Q: What chemical problem does the site on this HPt domain-containing protein from Microlunatus pose?

A: A binder has to cover greasy helical surfaces bordered by charged side chains, while accommodating an extended tail with exposed backbone. Here, structures and effects on binding are all computed, with no experimental measurement behind them.

Q: The target sequence is: MSEKNDTNAGRPSADGQSRSGGDPTTDISSGTSSGTSPDAAEALHRVADIADRARERNIGRAGDLAAWASIGRAGRISAEQRGEAAEIAHQLAGSAGTFGYQAATDVAREVERLFGEADGAEAWTRLTECVRDLVRRLQEPPELTALE

The starting minibinder is: MKLTAVDLAILIMLKYPTREGISAGFDRAEREVARRVRRTGSRRVAAALRQLRRIHADWERSGVSIAEYLN

Folding the sequences together gives this model.
Amino acid sequence: MSEKNDTNAGRPSADGQSRSGGDPTTDISSGTSSGTSPDAAEALHRVADIADRARERNIGRAGDLAAWASIGRAGRISAEQRGEAAEIAHQLAGSAGTFGYQAATDVAREVERLFGEADGAEAWTRLTECVRDLVRRLQEPPELTALE
Amino acid sequence: MKLTAVDLAILIMLKYPTREGISAGFDRAEREVARRVRRTGSRRVAAALRQLRRIHADWERSGVSIAEYLN
């Protein structure tokens, strides 16, 4: 009694299995007739769009922090609001770092600490300066290190 | 165009639907890049590995969800 493994080998379909390129890291650097497959080029385009959206979101967060720093410098910020600002700075630091804005991450951690601890005009002046620096660093290119 | 540590991190987050899958994806990528460093001795690949590990740690701390950026 023999088991037959038949049919697919004799009539391969030219189906859409080309999207099964699996590992996007290996397909992006492969040389095709144009140097990049259409699927790899589409993946790189998606990656760029996502990075841009993350940058825009973090620029928005930095704007919110600037507004709260101004309110705090004017003496109008509650302890609850300071906690909310510190939480925004915390989220910004992690998101910025995830997307390669490591200098921005360092500044955002300082902003987080200052919202939690700042007392007096000198501390609020420093906080305002840190937020300006944060905005500037988010507008600069991220730190990108090539894998090869 | 060369693949960067940031590009790889985003691709990992896109590939896996769960936080556990993403975390395991980072671990595997780091091991593969570490093997490449040992084989080649490349300072550039070692620097990329350091950045990838920092990105991984920042992602773990923040819990960034890629889903918010897909549209």
């Amino acid at each position: 009694m023999s088991e037959k493994n038949d049919t697919n080998a004799g009539r391969p379909s030219a189906d859409g299995q080309s999207r099964s390129g699996g590992d996007p890291t290996t397909d992006i650097s492969s040389g095709t007739s144009s140097g990049t497959s259409p699927d790899a080029a589409e993946a790189l385009h998606r990656v760029a769009d996502i990075a841009d959206r993350a940058r825009e979101r973090n620029i928005g967060r930095a704007g919110d922090l600037a507004a709260w720093a101004s309110i705090g410098r004017a003496g109008r910020i509650s302890a609850e609001q300071r906690g909310e600002a510190a939480e925004i700075a915390h989220q910004l630091a992690g998101s910025a770092g995830t997307f390669g804005y490591q200098a921005a991450t360092d500044v955002a951690r300082e902003v987080e600490r200052l919202f939690g601890e700042a007392d007096g005009a000198e501390a609020w002046t420093r906080l305002t300066e840190c937020v300006r620096d944060l905005v500037r660093r988010l507008q600069e290119p991220p730190e990108l290190t090539a894998l090869e | 165009m060369k693949l960067t540590a940031v590009d790889l991190a985003i691709l990992i987050m896109l590939k896996y639907p769960t936080r556990e899958g993403i975390s395991a994806g980072f671990d595997r990528a780091e091991r593969e890049v570490a093997r490449r460093v040992r084989r080649t001795g490349s300072r550039r690949v070692a620097a990329a590995l350091r950045q990838l590990r920092r990105i991984h740690a920042d992602w773990e701390r923040s819990g960034v969800s890629i889903a918010e950026y897909l549209n």

Each candidate edits the parent, the best binder so far. What does R54Y do?

A: It underperforms badly in silico. Arg54, in the binder's third helix, lies against target Gln102. Tyrosine meets target Gly97 instead, and the binder moves, losing contact between its Met13 and target Thr98. A flexible, charged chain probably suits this polar edge better than a rigid ring.

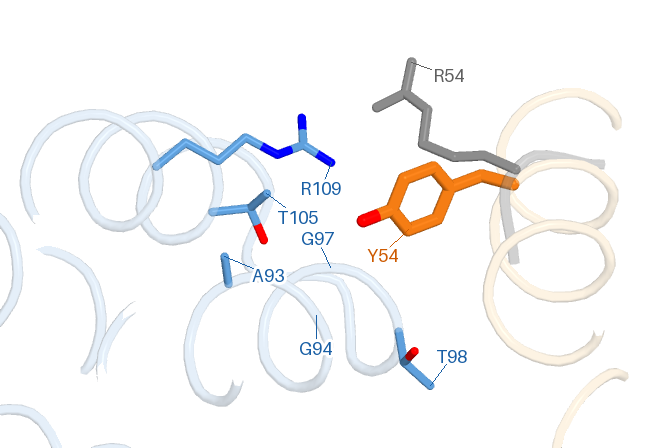
R54Y near target Gly97 and Thr98, with the old side chain gray, the new one orange and target residues blue. Throughout, dashed lines are the polar contacts of just the one model drawn; the text goes by what most predictions agree on, which may be fewer bonds.

Q: What about L8A with V45A?

A: By the model, this candidate is far less likely to bind. Leu8, in the binder's first helix, touches target Thr25 and Leu147, while Val45, in the third, grazes the tail. No reliable placement emerges for the variant. Removing hydrophobic bulk may weaken the interface or the fold, but neither edit is isolated.

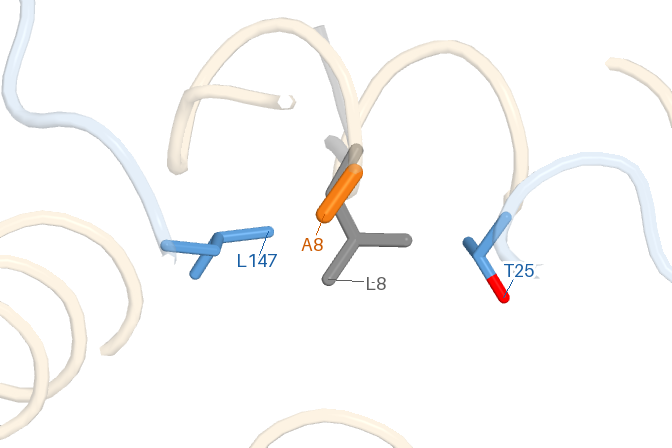
L8A with target Thr25 and Leu147, overlaid on the parent's pose.

Q: And Q51S?

A: It falls far below the parent in silico. From the third helix, Gln51 hydrogen-bonds to target Thr145 and to the backbone of both that residue and Glu143. Serine keeps no consistent contact, and the binder repositions. It is polar too, but apparently too short to reach the tail.

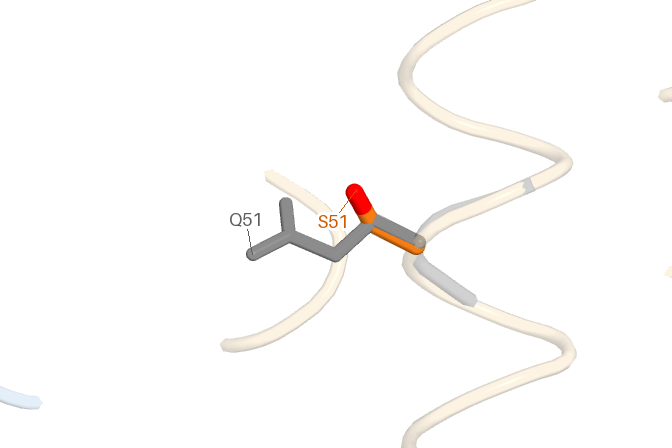
Q51S, with no target residue near enough to draw.

Q: How does K2F fare?

A: It is about as likely to bind as the parent, by the model. In the binder's opening loop, Lys2 touches target Ala146 and hydrogen-bonds to the backbone of Glu148. Phenylalanine rests against both without that bond, perhaps an even trade. The edit is not kept.

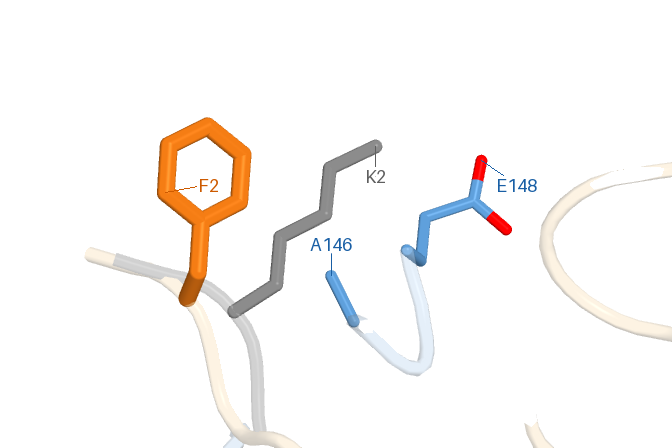
K2F beside target Ala146 and Glu148.

Q: What happens with A47D and Y69R?

A: The pair underperforms in silico. Position 47, in the third helix, only brushes target Thr145 either way. Tyr69, in the binder's closing loop, lies against target Arg53, Ala54, Arg57 and Phe99, whereas arginine just hydrogen-bonds to target Thr98. Losing the ring's broad coverage is a plausible cause, though the aspartate may contribute.

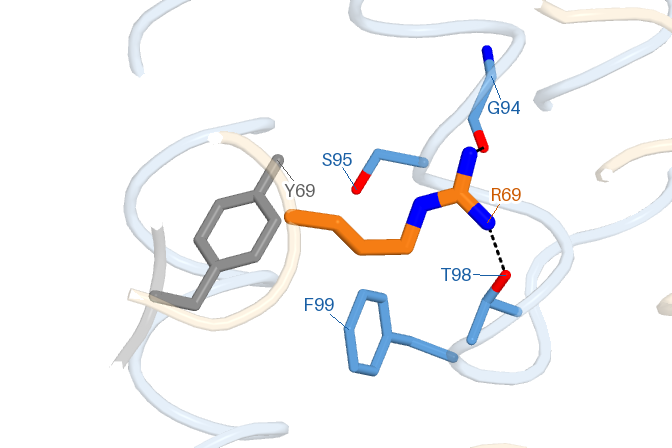
Y69R near target Thr98 and Phe99.

Q: What does R44F do?

A: The model makes binding much less likely. Arg44, in the third helix, only skims target Thr145 and Ala146, yet with phenylalanine the binder cannot be placed with confidence. Such light contacts do not explain so large a drop.

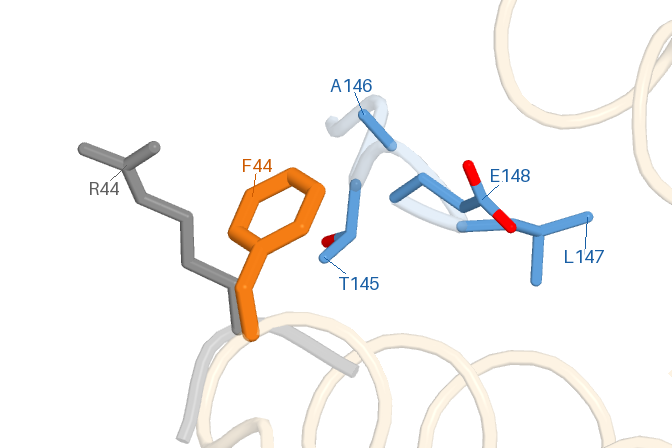
R44F overlaid on the parent's pose, by target residues Thr145 to Glu148.

Q: And R61L with S62N?

A: They leave performance in silico about level. Near the end of the third helix, leucine removes a positive charge close to target Arg109, and asparagine touches target Gly94 as serine does. Relieving that repulsion might be expected to help, but the pair brings no net gain and is dropped.

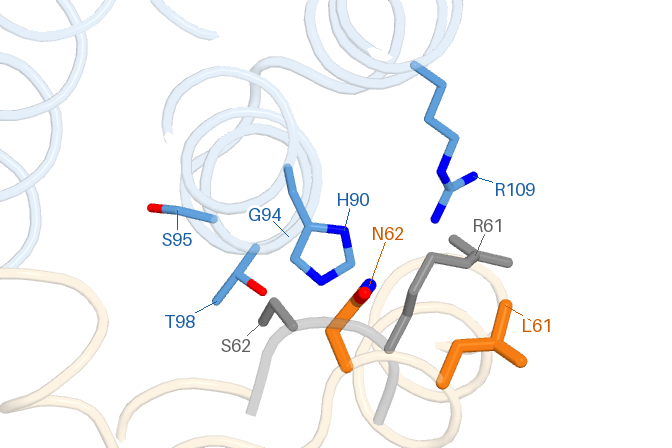
R61L and S62N near target Gly94 and Arg109.

Q: What comes of L70F?

A: This candidate is less likely to bind, by the model. Leu70, in the closing loop, rests on target Ile50. Phenylalanine keeps that contact, and its backbone gains a hydrogen bond to target Arg53. The contacts leave the decline unexplained.

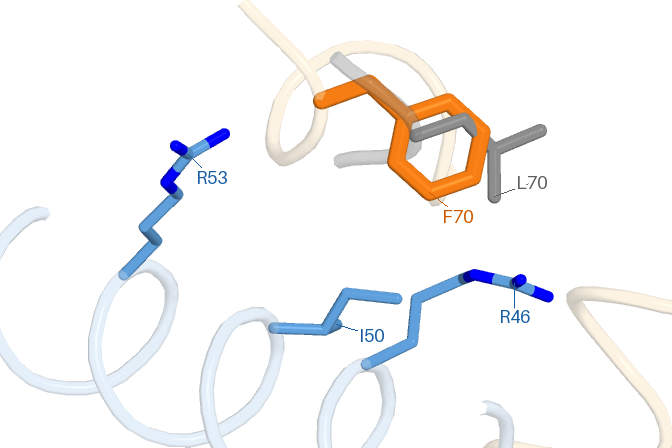
L70F beside target Arg46, Ile50 and Arg53.

Q: How about L3I with V64S?

A: In silico, they underperform the parent. In the opening loop, isoleucine keeps the backbone hydrogen bond to target Leu147 and contact with Ile28, but trades nonpolar contact with target Thr25 and Leu147 for Leu44. In the closing loop, serine loses valine's contact with target Ser95. A poorer fit at either end could be responsible.

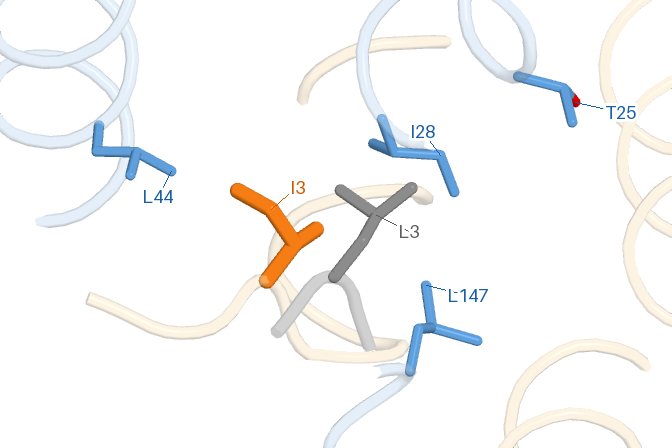
L3I among target Thr25, Ile28, Leu44 and Leu147.

Q: What does A48F do?

A: It outperforms in silico and becomes the parent. Ala48, in the third helix, already touches target Thr145 and Leu147, and phenylalanine offers them a larger nonpolar face. Binder Arg44 and Val45 also settle against the tail, although binder Ala5 loses its backbone hydrogen bond to target Thr145. Fuller coverage of the tail seems to outweigh that loss.

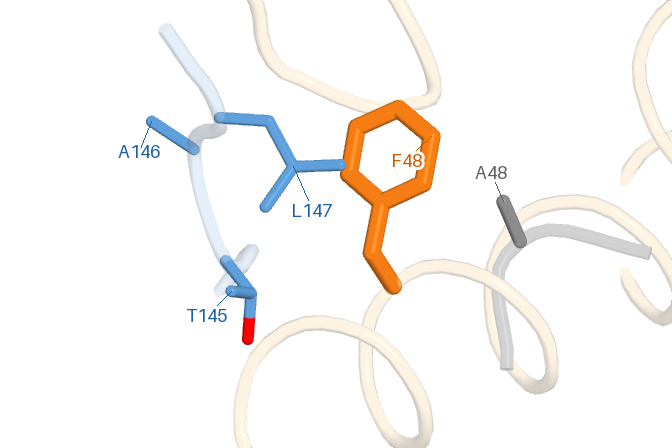
A48F against target Thr145, Ala146 and Leu147.

Q: And R28E?

A: By the model, the likelihood of binding is essentially unchanged. Neither side chain at this position in the second helix consistently meets the target, which probably explains why reversing the charge matters so little. The parent stays.

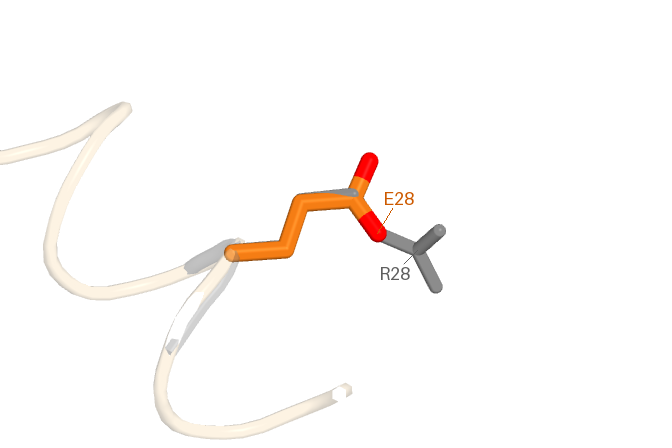
R28E, with no target residue within drawing range.

Q: What about F48Y with I55T?

A: They underperform by a wide margin in silico. Both lie in the third helix. Tyrosine keeps the ring's tail contacts and adds target Ala146. Threonine still meets target Thr98 but loses isoleucine's contact with Gly100, while binder Met13 and Trp59 lose contact with target Thr98. Each edit adds a hydroxyl that may be costly to bury, so either could be responsible.

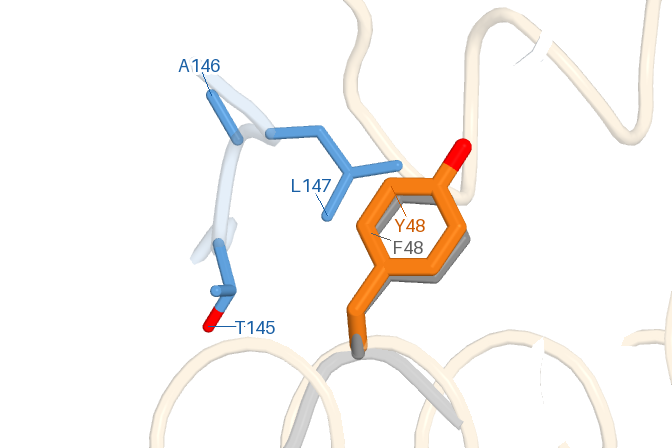
F48Y beside target Thr145, Ala146 and Leu147.

Q: How does E32R fare?

A: It matches the parent in silico and is not adopted. Glu32, in the second helix, has no lasting partner on the target, while arginine forms a salt bridge with target Asp23. An exposed ion pair competes with water, which may be why it adds nothing evident.

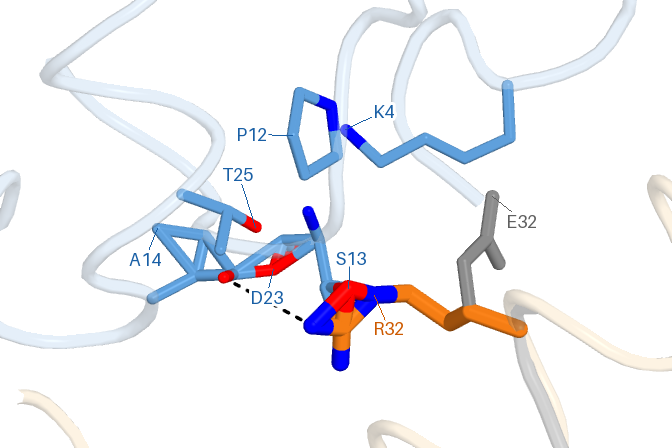
E32R near target Asp23 and Thr25.

Q: What happens with A29L and W59K?

A: This candidate is more likely to bind, by the model, and both edits pass into the new parent. In the second helix, leucine just reaches target Thr25, which alanine does not. In the third, lysine preserves tryptophan's contact and backbone hydrogen bond with target Thr98. Binder Tyr69 also gains contact with target Ile50. These modest differences do not reveal which edit helps.

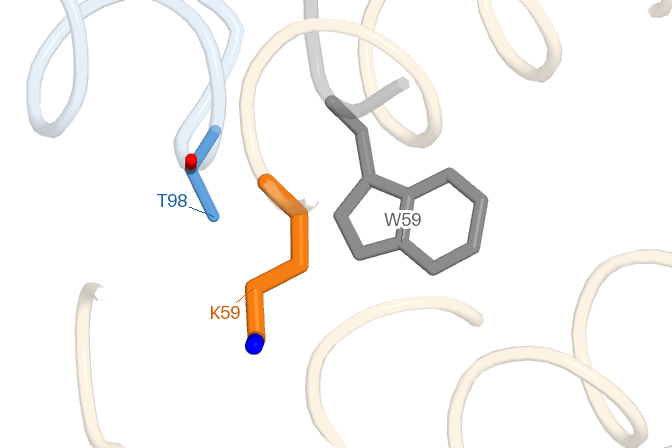
W59K beside target Thr98.

Q: And K15R with D58N?

A: The pair underperforms in silico. In the first helix, arginine loses lysine's faint contact with target Gly21 and Gly22. In the third, asparagine gives up aspartate's salt bridge to target Arg109 and hydrogen-bonds to target Gln102, and the binder sits differently. The missing charge is a reasonable suspect, but it is not tested alone.

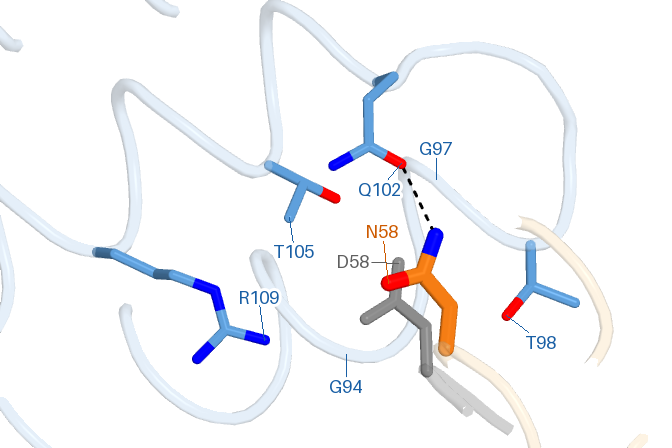
D58N near target Gly97, Gln102 and Arg109.

Q: What do I12V and Y69F do?

A: By the model, binding becomes far less likely. In the first helix, valine grazes target Thr25, where isoleucine makes no regular contact. The ring at binder position 69 leaves target Ile50, Arg53, Ala54, Arg57 and Phe99 for Gly94, Ser95 and Thr98, and the binder is displaced. Tyrosine's hydroxyl may help seat the ring, though the valine could also matter.

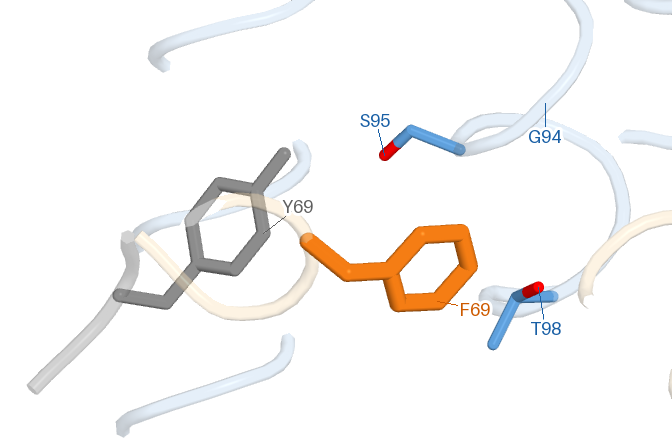
Y69F beside target Gly94, Ser95 and Thr98.

Q: How about G25A with I55M?

A: They underperform heavily in silico. Position 25, in the second helix, stays clear of the target, and methionine in the third touches target Thr98 as isoleucine does. Binder Arg44 and Gln51 lose some tail contacts, though others form. The contacts give no clear explanation, but both replacements of Ile55 accompany large drops, hinting that its branched, nonpolar shape matters.

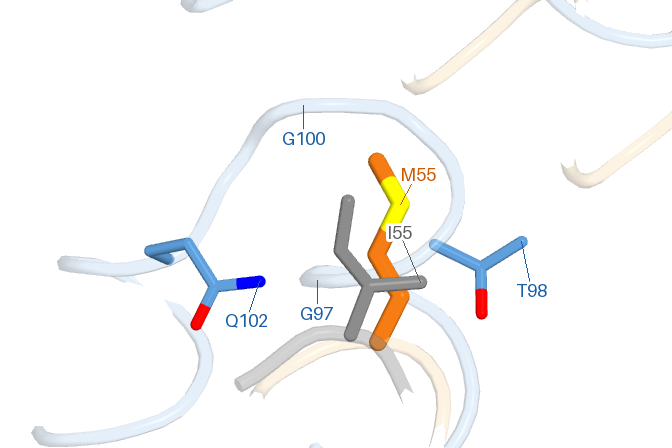
I55M near target Gly97, Thr98, Gly100 and Gln102.

Q: What comes of L3W with E68Q?

A: This candidate is much less likely to bind, by the model. In the opening loop, tryptophan keeps the backbone bond to target Leu147 but leaves target Ile28 for Pro24 and Leu44. In the closing loop, glutamine loses glutamate's salt bridge with target Arg57, and its backbone hydrogen-bonds to target Arg61. The binder changes position, perhaps through the added bulk, the lost charge or both.

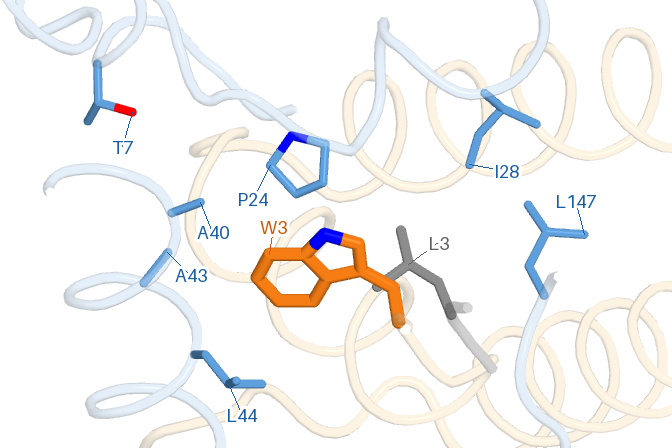
L3W among target Pro24, Ile28, Leu44 and Leu147.

Q: Which design is best overall?

A: The one carrying A48F, A29L and W59K, which outperforms the start in silico and has a confidently predicted interface.

Its sequence is: MKLTAVDLAILIMLKYPTREGISAGFDRLEREVARRVRRTGSRRVAAFLRQLRRIHADKERSGVSIAEYLN

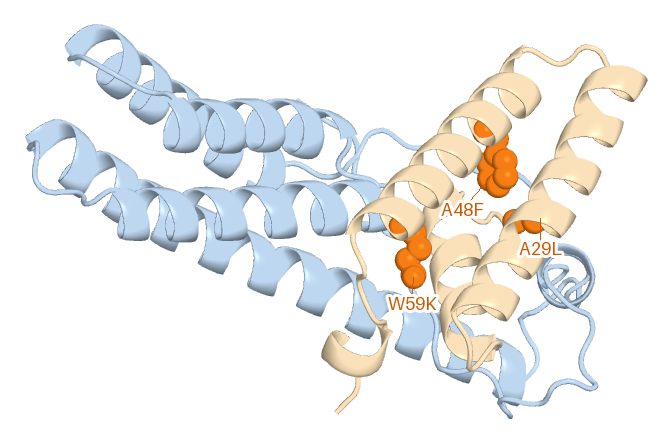
The final complex, with the target pale blue, the binder pale orange and the side chains that differ from the start as orange spheres.

Q: What does this target want from a binder?

A: The predictions favor a nonpolar center with well-placed polar edges. Binder Val6, Ile10, Leu11, Met13 and Leu14 cover the surface around target Val47, Ile50 and Phe99, although none is varied here.

Along the target's tail, single edits support a large nonpolar ring at binder position 48, glutamine's hydrogen-bonding reach at 51, and arginine over phenylalanine at 44. Elsewhere they favor arginine over tyrosine at 54 and leucine over phenylalanine at 70.

Paired edits suggest, less firmly, keeping binder Leu3, Leu8, Ile55 and Tyr69 for their fit, and acidic Asp58 and Glu68 opposite target Arg109 and Arg57. Leu29 and Lys59 are favored together.

The predictions discourage shortening side chains that reach the target and adding rings indiscriminately. Peripheral charge reversals bring no predicted gain, even when they create a salt bridge.